Refining an antibody against a nitrogen fixation protein

The site on this nitrogen fixation protein from Alphaproteobacteria posed a mixed chemical problem. A proline-rich loop held a charged aspartate among nonpolar neighbours, with a partly hydrophobic helix and further charged residues nearby. An antibody covering such a surface has to fit the nonpolar parts while replacing the hydrogen bonds that polar groups would otherwise make with water.

Target sequence: MTTLTCPSAPASPGAVLLGMKGAEGRIVPLRTRMEVDAEFLASASRQGPPEARMRFASPCRSEGCAQWTGTACGIIQRVLDHIDRLPDPPLLAETLPPCTIRQSCRWFSDRGRPACAACDLVVTDQVAAGS

Starting antibody Fv: VH: QVQLVQSGAEVKKPGASVKVSCKASGYNFLDGYLHWVRQAPGQGLEWMGRIKPESGTTKYAPRLQDRVTMTRDTSTSTVYMELSSLRSEDTAVYYCARLNSNGKSYWGQGTTVTVSS VL: DVVMTQSPLSLPVTLGQPASISCKSSQSLQFLGYLYMLNWFQQRPGQSPRRLIYWASRRASGVPDRFSGSGSGTDFTLKISRVEAEDVGVYYCMQSLQLPITFGQGTRLEIK

Computed backbone of the complex, before any changes:
Amino acid sequence: MTTLTCPSAPASPGAVLLGMKGAEGRIVPLRTRMEVDAEFLASASRQGPPEARMRFASPCRSEGCAQWTGTACGIIQRVLDHIDRLPDPPLLAETLPPCTIRQSCRWFSDRGRPACAACDLVVTDQVAAGS
Amino acid sequence: QVQLVQSGAEVKKPGASVKVSCKASGYNFLDGYLHWVRQAPGQGLEWMGRIKPESGTTKYAPRLQDRVTMTRDTSTSTVYMELSSLRSEDTAVYYCARLNSNGKSYWGQGTTVTVSS
Amino acid sequence: DVVMTQSPLSLPVTLGQPASISCKSSQSLQFLGYLYMLNWFQQRPGQSPRRLIYWASRRASGVPDRFSGSGSGTDFTLKISRVEAEDVGVYYCMQSLQLPITFGQGTRLEIK
Repeated sequence: MTTLTCPSAPASPGAVLLGMKGAEGRIVPLRTRMEVDAEFLASASRQGPPEARMRFASPCRSEGCAQWTGTACGIIQRVLDHIDRLPDPPLLAETLPPCTIRQSCRWFSDRGRPACAACDLVVTDQVAAGS
Repeated sequence: QVQLVQSGAEVKKPGASVKVSCKASGYNFLDGYLHWVRQAPGQGLEWMGRIKPESGTTKYAPRLQDRVTMTRDTSTSTVYMELSSLRSEDTAVYYCARLNSNGKSYWGQGTTVTVSS
Repeated sequence: DVVMTQSPLSLPVTLGQPASISCKSSQSLQFLGYLYMLNWFQQRPGQSPRRLIYWASRRASGVPDRFSGSGSGTDFTLKISRVEAEDVGVYYCMQSLQLPITFGQGTRLEIK
């Protein structure tokens, strides 16, 4: 049984920081692995929830995750559904952005290349259930 | 460079139909959507509908859906807009456009359709 | 349908002075919690429309930095920091959140 990686995990000690929200509101990936601890998170929390500005990775809990649909991650599913409803959805880039966790990524396993093309649009704190 | 080239001006009588063509080049014709937008003299822009060239699937503005038909020919990278039962109010410049949700938009040069008795 | 309302509809401006155009939508243009699907187009006399701004605040390629967009929710603004003669034309806001795509009425910018 292979444990996949959640690319939009809660900010908790031991999580890996994947990227930070840039000036455009999109997540800008870090090029290197950075595991965070409680001290880092306490500092980051002074400016509000770290999930509003940062993207974290940790092991996917599957059925143990509130976002699990029963077969897949509901976050990326809802994001791609929202994109598909736009009057003129953005085209997928031919090349994928760099990613340090792609081989074990829950979203890549569930949805493939479309998930990676939309990944930097997801801000963990902002992705609400249904709209 | 992305380019949209439209057919020439048309003069029509009320009750007739008009079919305007838009030939796309400089990108993969099957990617995304093409839209039709019209502009009556001295007036603003009105969205008419869109077509997805890959599938031929269309959506039309509710106000026009009974009179507008959009089609495409993938072998010539061309979309068509046909408006039937023409009225004087349909006198306008008709644009095809690649609107995209992010970045630069691309518009045809416009096709003037004049409906007069 | 999302109704887009612009003000003013006519905007005479002295060369070199700033200009500001308001656009209000009948419902929120929010997408994914933080993006706003609001666009600004410029139409110079005798020309096809040209996008200036997308996602409320992002300049399209080739657009001078004197153009800026701002706003959120239902209230949006296009600003020109210093109007030039080439800026004469009509400016439209457009929502791209849902079908049917809808435009504001247009704002005619003129040099006085």

Antibody residues are marked HC (heavy chain) or LC (light chain) and numbered sequentially along each chain; unmarked residues belong to the target. Every structure was computed, and every outcome came from comparing predicted interfaces, with nothing measured.

At the start, HC Tyr33, HC His35, HC Arg50 and the third HC binding loop met the target's Pro87 to Pro90 stretch. The first LC loop lay against the helix around His82 and reached Leu121, while the second met Glu24 and Arg26. Each variant was built on and compared with the best design so far, called the reference.

1. With valine in place of HC Tyr33 and isoleucine in place of HC Arg98, computed affinity declined sharply relative to the starting reference. The tyrosine had rested against Asp88 and Pro89, whereas the arginine only grazed Leu91. No reliable binding arrangement emerged, so the new contacts were unknown. Losing the aromatic ring was a plausible cause, though the arginine may also have supported its own loop.

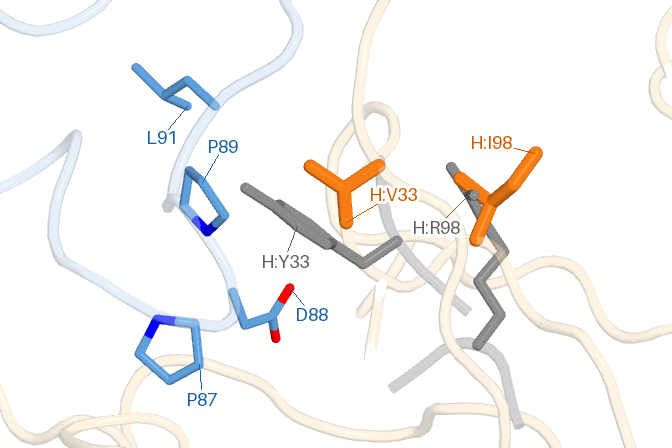
Valine in place of HC Tyr33 and isoleucine in place of HC Arg98, with old side chains gray, new ones orange, and target Pro87, Asp88, Pro89 and Leu91 blue. The close-ups each come from a single predicted structure, whose polar contacts are dashed; the text follows the consensus of the predictions, so the two can differ.

2. With histidine in place of LC Tyr34 and phenylalanine in place of LC Leu99, predicted affinity was much higher. The histidine kept contact with Gly25 and Val123 and a hydrogen bond to the Leu121 backbone, but lacked tyrosine's bond to Gly25. The phenylalanine, in the third LC loop, lay on Pro87 as leucine had. LC Arg58 gained a bond to the Glu24 backbone, and HC Ser101 lost a backbone-to-backbone bond with Asp88. Aromatic rings often stack well on proline, but neither change could be credited alone. Both were carried into the new reference.

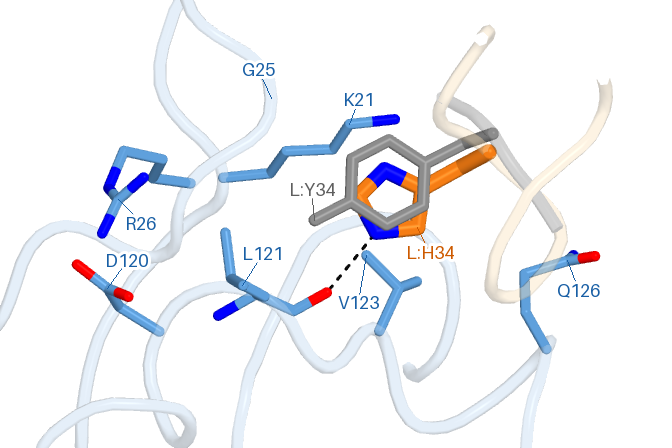
Histidine in place of LC Tyr34, shown with target Gly25, Leu121 and Val123.

3. Checked in silico, serine in place of LC His34 with tryptophan in place of LC Ile101 looked like a major downgrade. The histidine had bridged Gly25, Leu121 and Val123, and the isoleucine had touched Pro87. The variant could not be placed on the target with confidence. Serine may have been too short, or tryptophan too bulky beside the proline.

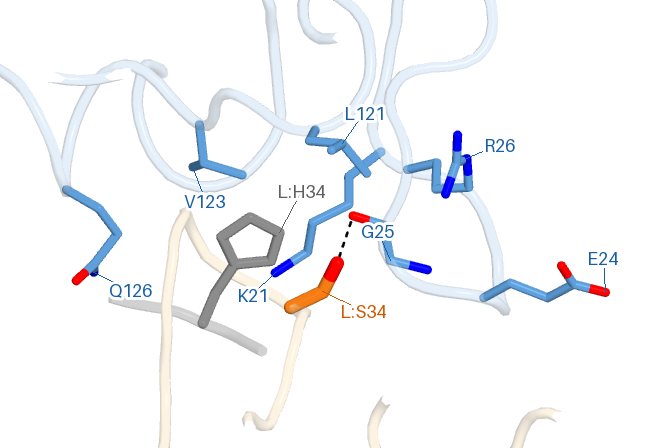
Serine in place of LC His34, shown with target Gly25, Leu121 and Val123.

4. Phenylalanine in place of HC Asn102, together with isoleucine in place of LC Phe31, was a predicted loss for binding. The new HC ring touched Pro90 and Leu121 but could not reproduce asparagine's hydrogen bond to the Leu91 backbone. On the helix, isoleucine kept His82 and Leu86 and lost Ile83. HC Ser101 also stopped resting on Asp88. Thinner coverage of the helix may have contributed.

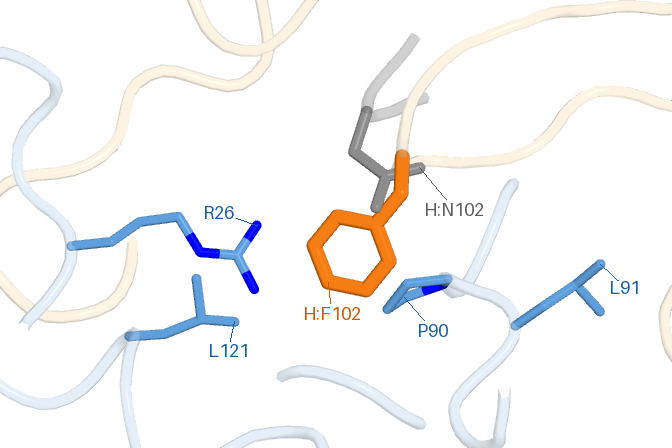
Phenylalanine in place of HC Asn102, shown with target Pro90, Leu91 and Leu121.

5. With glutamate in place of HC Arg50 and alanine in place of LC Gly33, modelled binding seemed far weaker than for the reference. Arginine had donated hydrogen bonds to the backbone of Leu86 and Pro87; glutamate hardly reached Pro87. The bonds from HC His35 to Asp88 and from LC Arg58 to the Glu24 backbone also disappeared, while alanine only brushed Val123 and Gln126. A carboxylate cannot donate to carbonyls and might repel Asp88, making glutamate a likely contributor.

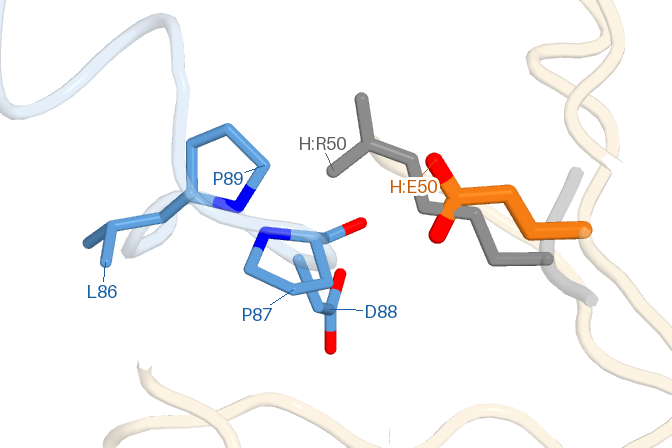
Glutamate in place of HC Arg50, shown with target Leu86, Pro87 and Asp88.

6. With tyrosine in place of HC Asn100 and methionine in place of LC Phe31, affinity declined steeply in silico. Tyrosine stayed against Leu91, but this position's backbone bond to Asp88 vanished, as did the neighbouring HC Ser101 contacts with it. New Asp88 contacts from HC Leu99 and LC Arg51, the latter a salt bridge, apparently did not compensate. Methionine, like isoleucine before it, reached His82 and Leu86 but missed Ile83.

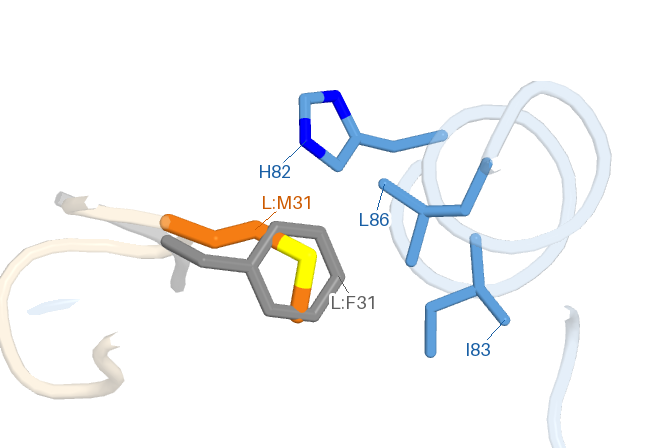
Methionine in place of LC Phe31, shown with target His82, Ile83 and Leu86.

7. With glycine in place of LC His34 and lysine in place of LC Arg58, expected affinity was lower. Glycine gave up the Val123 contact and the Leu121 bond, and only skimmed Glu24 and Gly25. Arginine had lain along Glu24 and bonded to the backbone of Ala23 and Glu24, whereas lysine scarcely met Glu24. Both changes thinned the same edge of the interface, which may explain the decline.

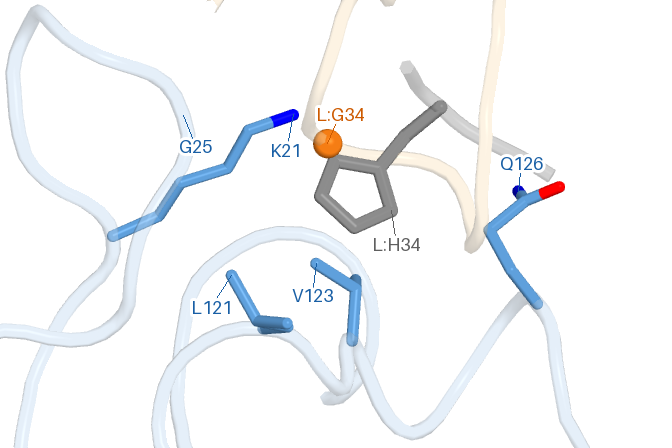
Glycine in place of LC His34, shown with target Gly25, Leu121 and Val123.

8. Glutamate in place of LC Leu32 with leucine in place of LC His34 looked like a downgrade in the prediction. Glutamate hydrogen-bonded to His82 but lost the nonpolar contact with Val79. The new leucine met Val79 and Val122 instead of histidine's partners. LC Tyr54 gained a bond to Arg26 as LC Trp55 left it, and LC Arg58 formed a salt bridge with Asp120. The antibody seemed to have shifted, and new polar contacts did not make that arrangement better.

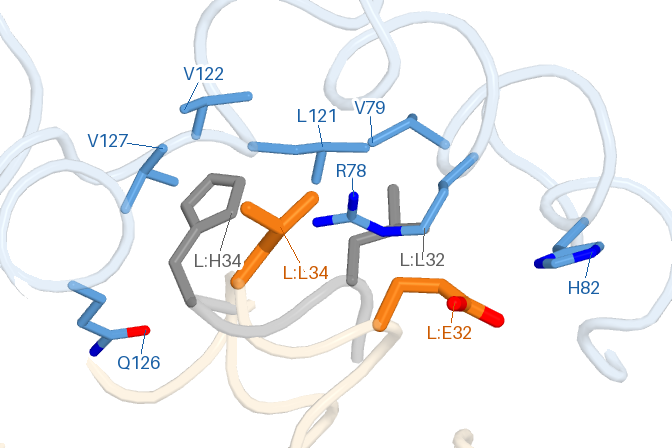
Leucine in place of LC His34 and glutamate in place of LC Leu32, with the old binder laid onto the new pose beside target Val79, His82 and Val122.

9. Leucine in place of HC Asn102 with methionine in place of LC Arg58 was roughly neutral for predicted binding, and the reference stayed. Leucine lost the Leu91 bond and only grazed Arg26 and Pro90. Methionine remained against Glu24 without arginine's bonds to the target backbone. The hydrogen bonds at these two positions therefore appeared dispensable, although opposing effects could have cancelled.

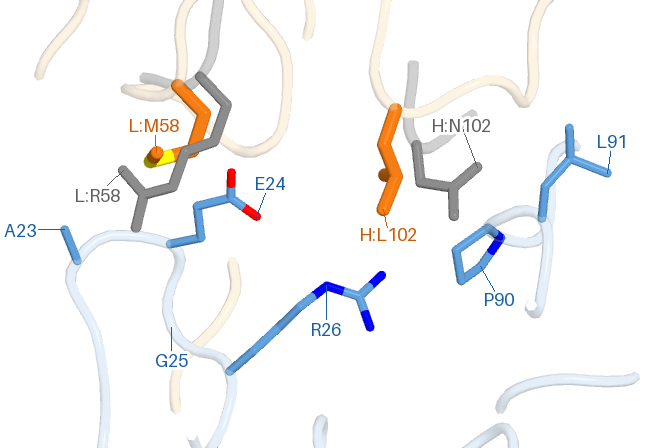
Methionine in place of LC Arg58 and leucine in place of HC Asn102, shown with target Glu24, Arg26, Pro90 and Leu91.

10. With valine in place of HC Asn102 and threonine in place of LC Gly33, computed binding seemed much weaker than for the reference. Valine kept Pro90 but lost the Leu91 bond, and threonine settled against Gln126, which glycine had hardly reached. These contacts did not explain so large a drop. Glycine permits unusual backbone angles, and the first LC loop may have needed that freedom.

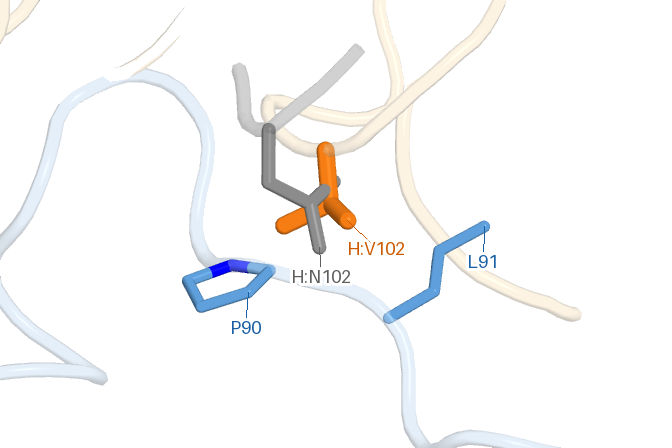
Valine in place of HC Asn102, shown with target Pro90 and Leu91.

11. With histidine in place of HC Ser101 and glutamate in place of LC His34, modelled affinity fell far below that of the reference. Serine had nestled against Asp88 and hydrogen-bonded with it; the larger histidine merely brushed Leu91, and HC Asn102 lost Pro90. Glutamate formed a salt bridge with Lys21 but left Gly25, Leu121 and Val123. The new charge pair apparently could not offset disruption in both regions.

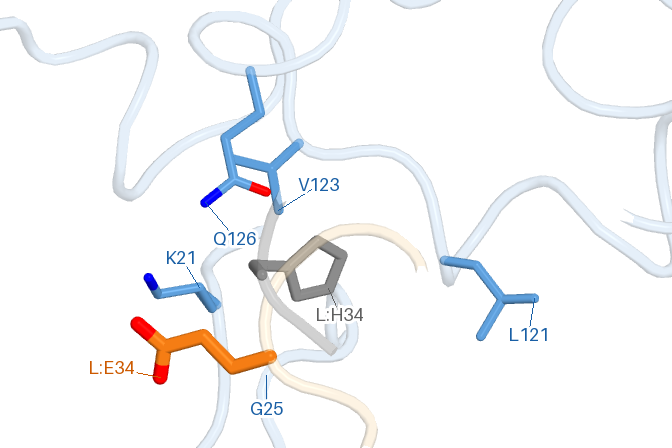
Glutamate in place of LC His34, shown with target Lys21, Gly25, Leu121 and Val123.

12. With glutamine in place of LC His34 and glutamate in place of LC Arg58, predicted affinity was lower. Glutamine preserved the Leu121 bond and Val123 contact but lost Gly25, and LC Trp55 parted from Leu121. Glutamate lay against Glu24 without bonding to the backbone. Bringing two acids together may have been costly, as may removing the histidine ring.

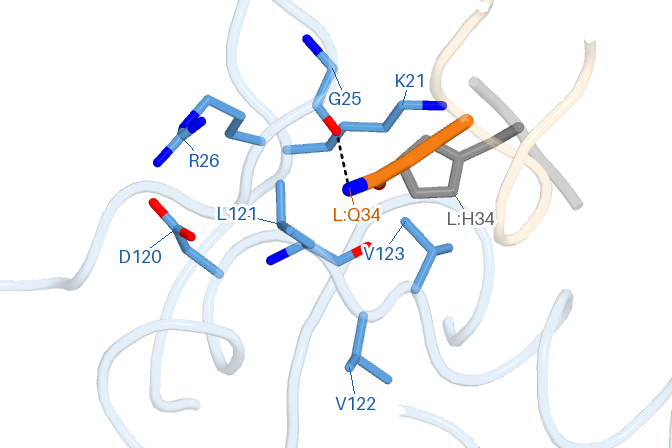
Glutamine in place of LC His34, shown with target Gly25, Leu121 and Val123.

13. Checked in silico, isoleucine in place of LC Leu97 with valine in place of LC Phe99 looked like a wash, and neither was kept. Isoleucine stayed at the fringe of Leu86 and Pro87, and valine still covered Pro87. HC Lys59 gained a bond to the Asp84 backbone, while HC Asn102 lost Pro90. The result suggested that LC position 99 did not require an aromatic ring.

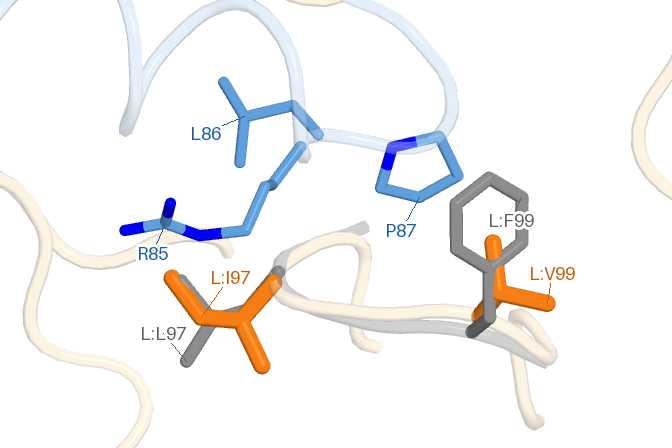
Valine in place of LC Phe99 and isoleucine in place of LC Leu97, shown with target Arg85, Leu86 and Pro87.

14. Valine in place of LC Leu32 with threonine in place of LC Gly33 was a large loss for computed binding. The shorter valine left Val79 and His82 and only skimmed Leu121, while threonine grazed Val123 instead of Gln126. LC His34 lost its Leu121 bond, LC Trp55 lost Arg26, and HC Asn100 lost Leu91. Adjacent side chains that branch close to the backbone may have distorted the loop.

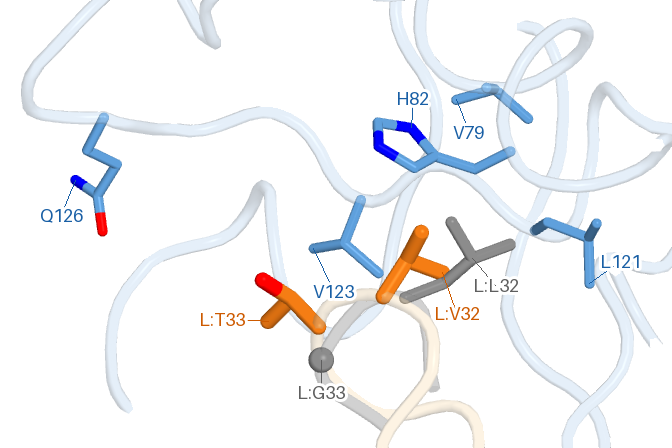
Valine in place of LC Leu32 and threonine in place of LC Gly33, shown with target Val79, His82, Leu121 and Val123.

15. With asparagine in place of LC Arg58 and aspartate in place of LC Ala60, predicted binding seemed stronger than for the reference. Asparagine rested on Glu24 without arginine's bonds to the backbone, and neither residue at LC position 60 had a lasting target contact. The contacts thus did not explain the gain. The second LC loop became more negative, which might have altered its shape or longer-range electrostatics. Both changes were carried into the new reference.

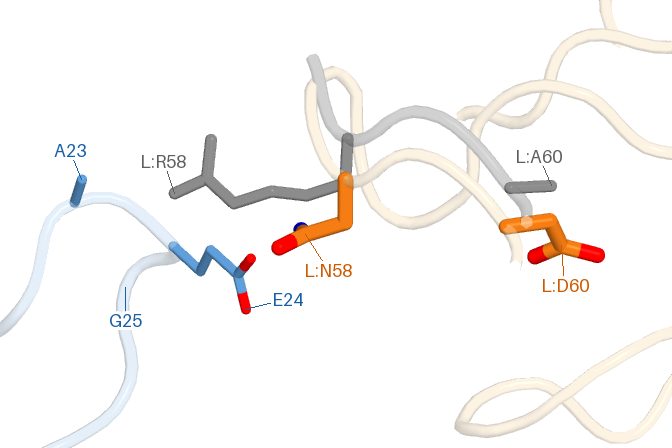
Asparagine in place of LC Arg58 and aspartate in place of LC Ala60, shown with target Ala23, Glu24 and Gly25.

16. With arginine in place of HC Asn102 and aspartate in place of LC Ser96, affinity in silico was about on par with the reference, which was retained. Arginine kept Pro90 and traded Leu91 for a bond to the Ala117 backbone and a salt bridge with Asp120. However, it approached the positive Arg26, and HC Ser101 lost its hold on Asp88, so gains and losses may have balanced. Aspartate, like serine, hardly met Leu86 and Pro87.

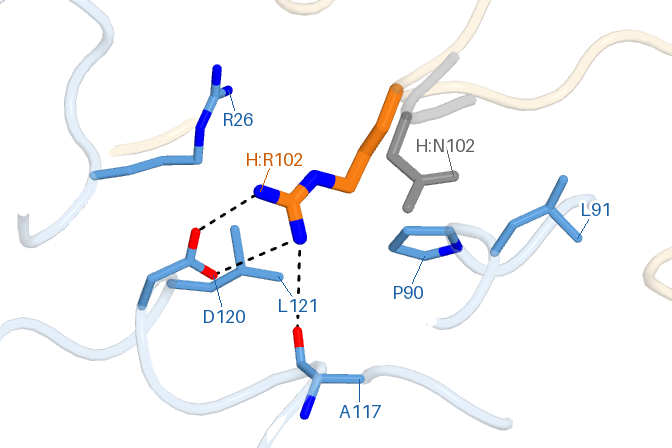
Arginine in place of HC Asn102, shown with target Arg26, Pro90, Ala117 and Asp120.

17. With isoleucine in place of HC Ser101 and phenylalanine in place of LC Leu32, expected affinity was much lower. Isoleucine lost serine's hydrogen bonds with Asp88 and made only a glancing contact there. Phenylalanine kept Val79 and His82 and added Val127. A bulky side chain without a hydroxyl at HC position 101 was the likelier cause, although the pairing left this unproven.

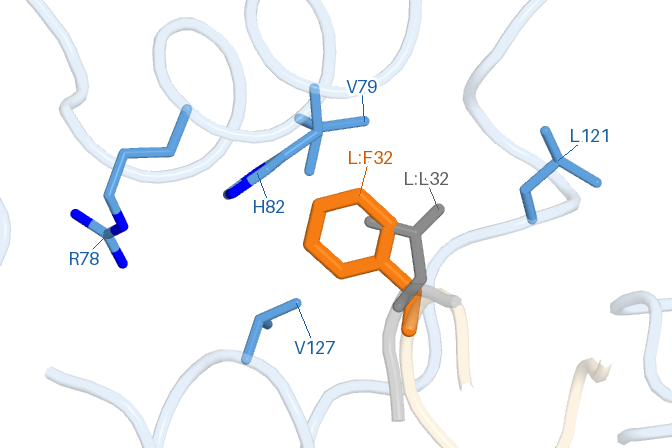
Phenylalanine in place of LC Leu32, shown with target Val79, His82 and Val127.

The best design overall was variant 15, which had a confidently modelled interface and was predicted to bind far better than the start. It carried histidine in place of LC Tyr34, asparagine in place of LC Arg58, aspartate in place of LC Ala60 and phenylalanine in place of LC Leu99.

Final antibody Fv: VH: QVQLVQSGAEVKKPGASVKVSCKASGYNFLDGYLHWVRQAPGQGLEWMGRIKPESGTTKYAPRLQDRVTMTRDTSTSTVYMELSSLRSEDTAVYYCARLNSNGKSYWGQGTTVTVSS VL: DVVMTQSPLSLPVTLGQPASISCKSSQSLQFLGHLYMLNWFQQRPGQSPRRLIYWASNRDSGVPDRFSGSGSGTDFTLKISRVEAEDVGVYYCMQSLQFPITFGQGTRLEIK

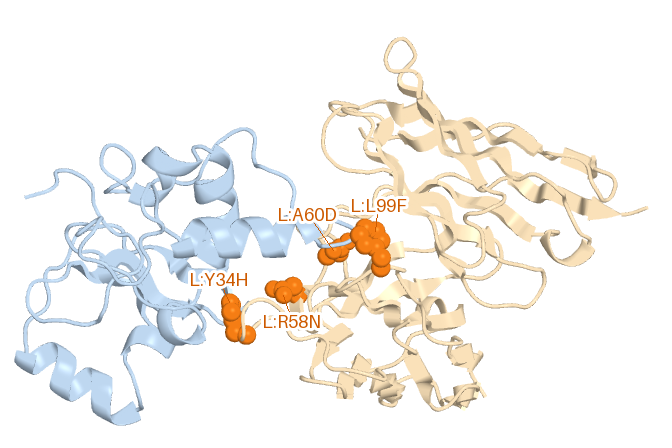
The whole final complex, with the target pale blue, the antibody pale orange and the side chains that differ from the start as orange spheres.

Because changes came in pairs, the preferences of single positions remain inferences. Around the target's proline-rich loop, the predictions favored hydrogen-bond partners: HC Arg50 for the Leu86 and Pro87 backbone, and HC His35, the HC Asn100 backbone and a small HC Ser101 for Asp88. Nonpolar surfaces covered the prolines, with HC Tyr33 on Pro89 and LC Ile101 and a hydrophobic LC residue 99 on Pro87.

Along the helix and beside it, the predictions favored an aromatic LC Phe31, a nonpolar LC Leu32, a flexible LC Gly33 and the compact, hydrogen-bonding ring of LC His34. HC position 102 and LC position 58 were more tolerant, and the latter did best as asparagine paired with LC Asp60. The predictions disfavored variants with added bulk at HC position 101 or LC position 33, glutamate at HC position 50 or LC positions 32, 34 or 58, or new salt bridges gained at the cost of the first LC loop's fit.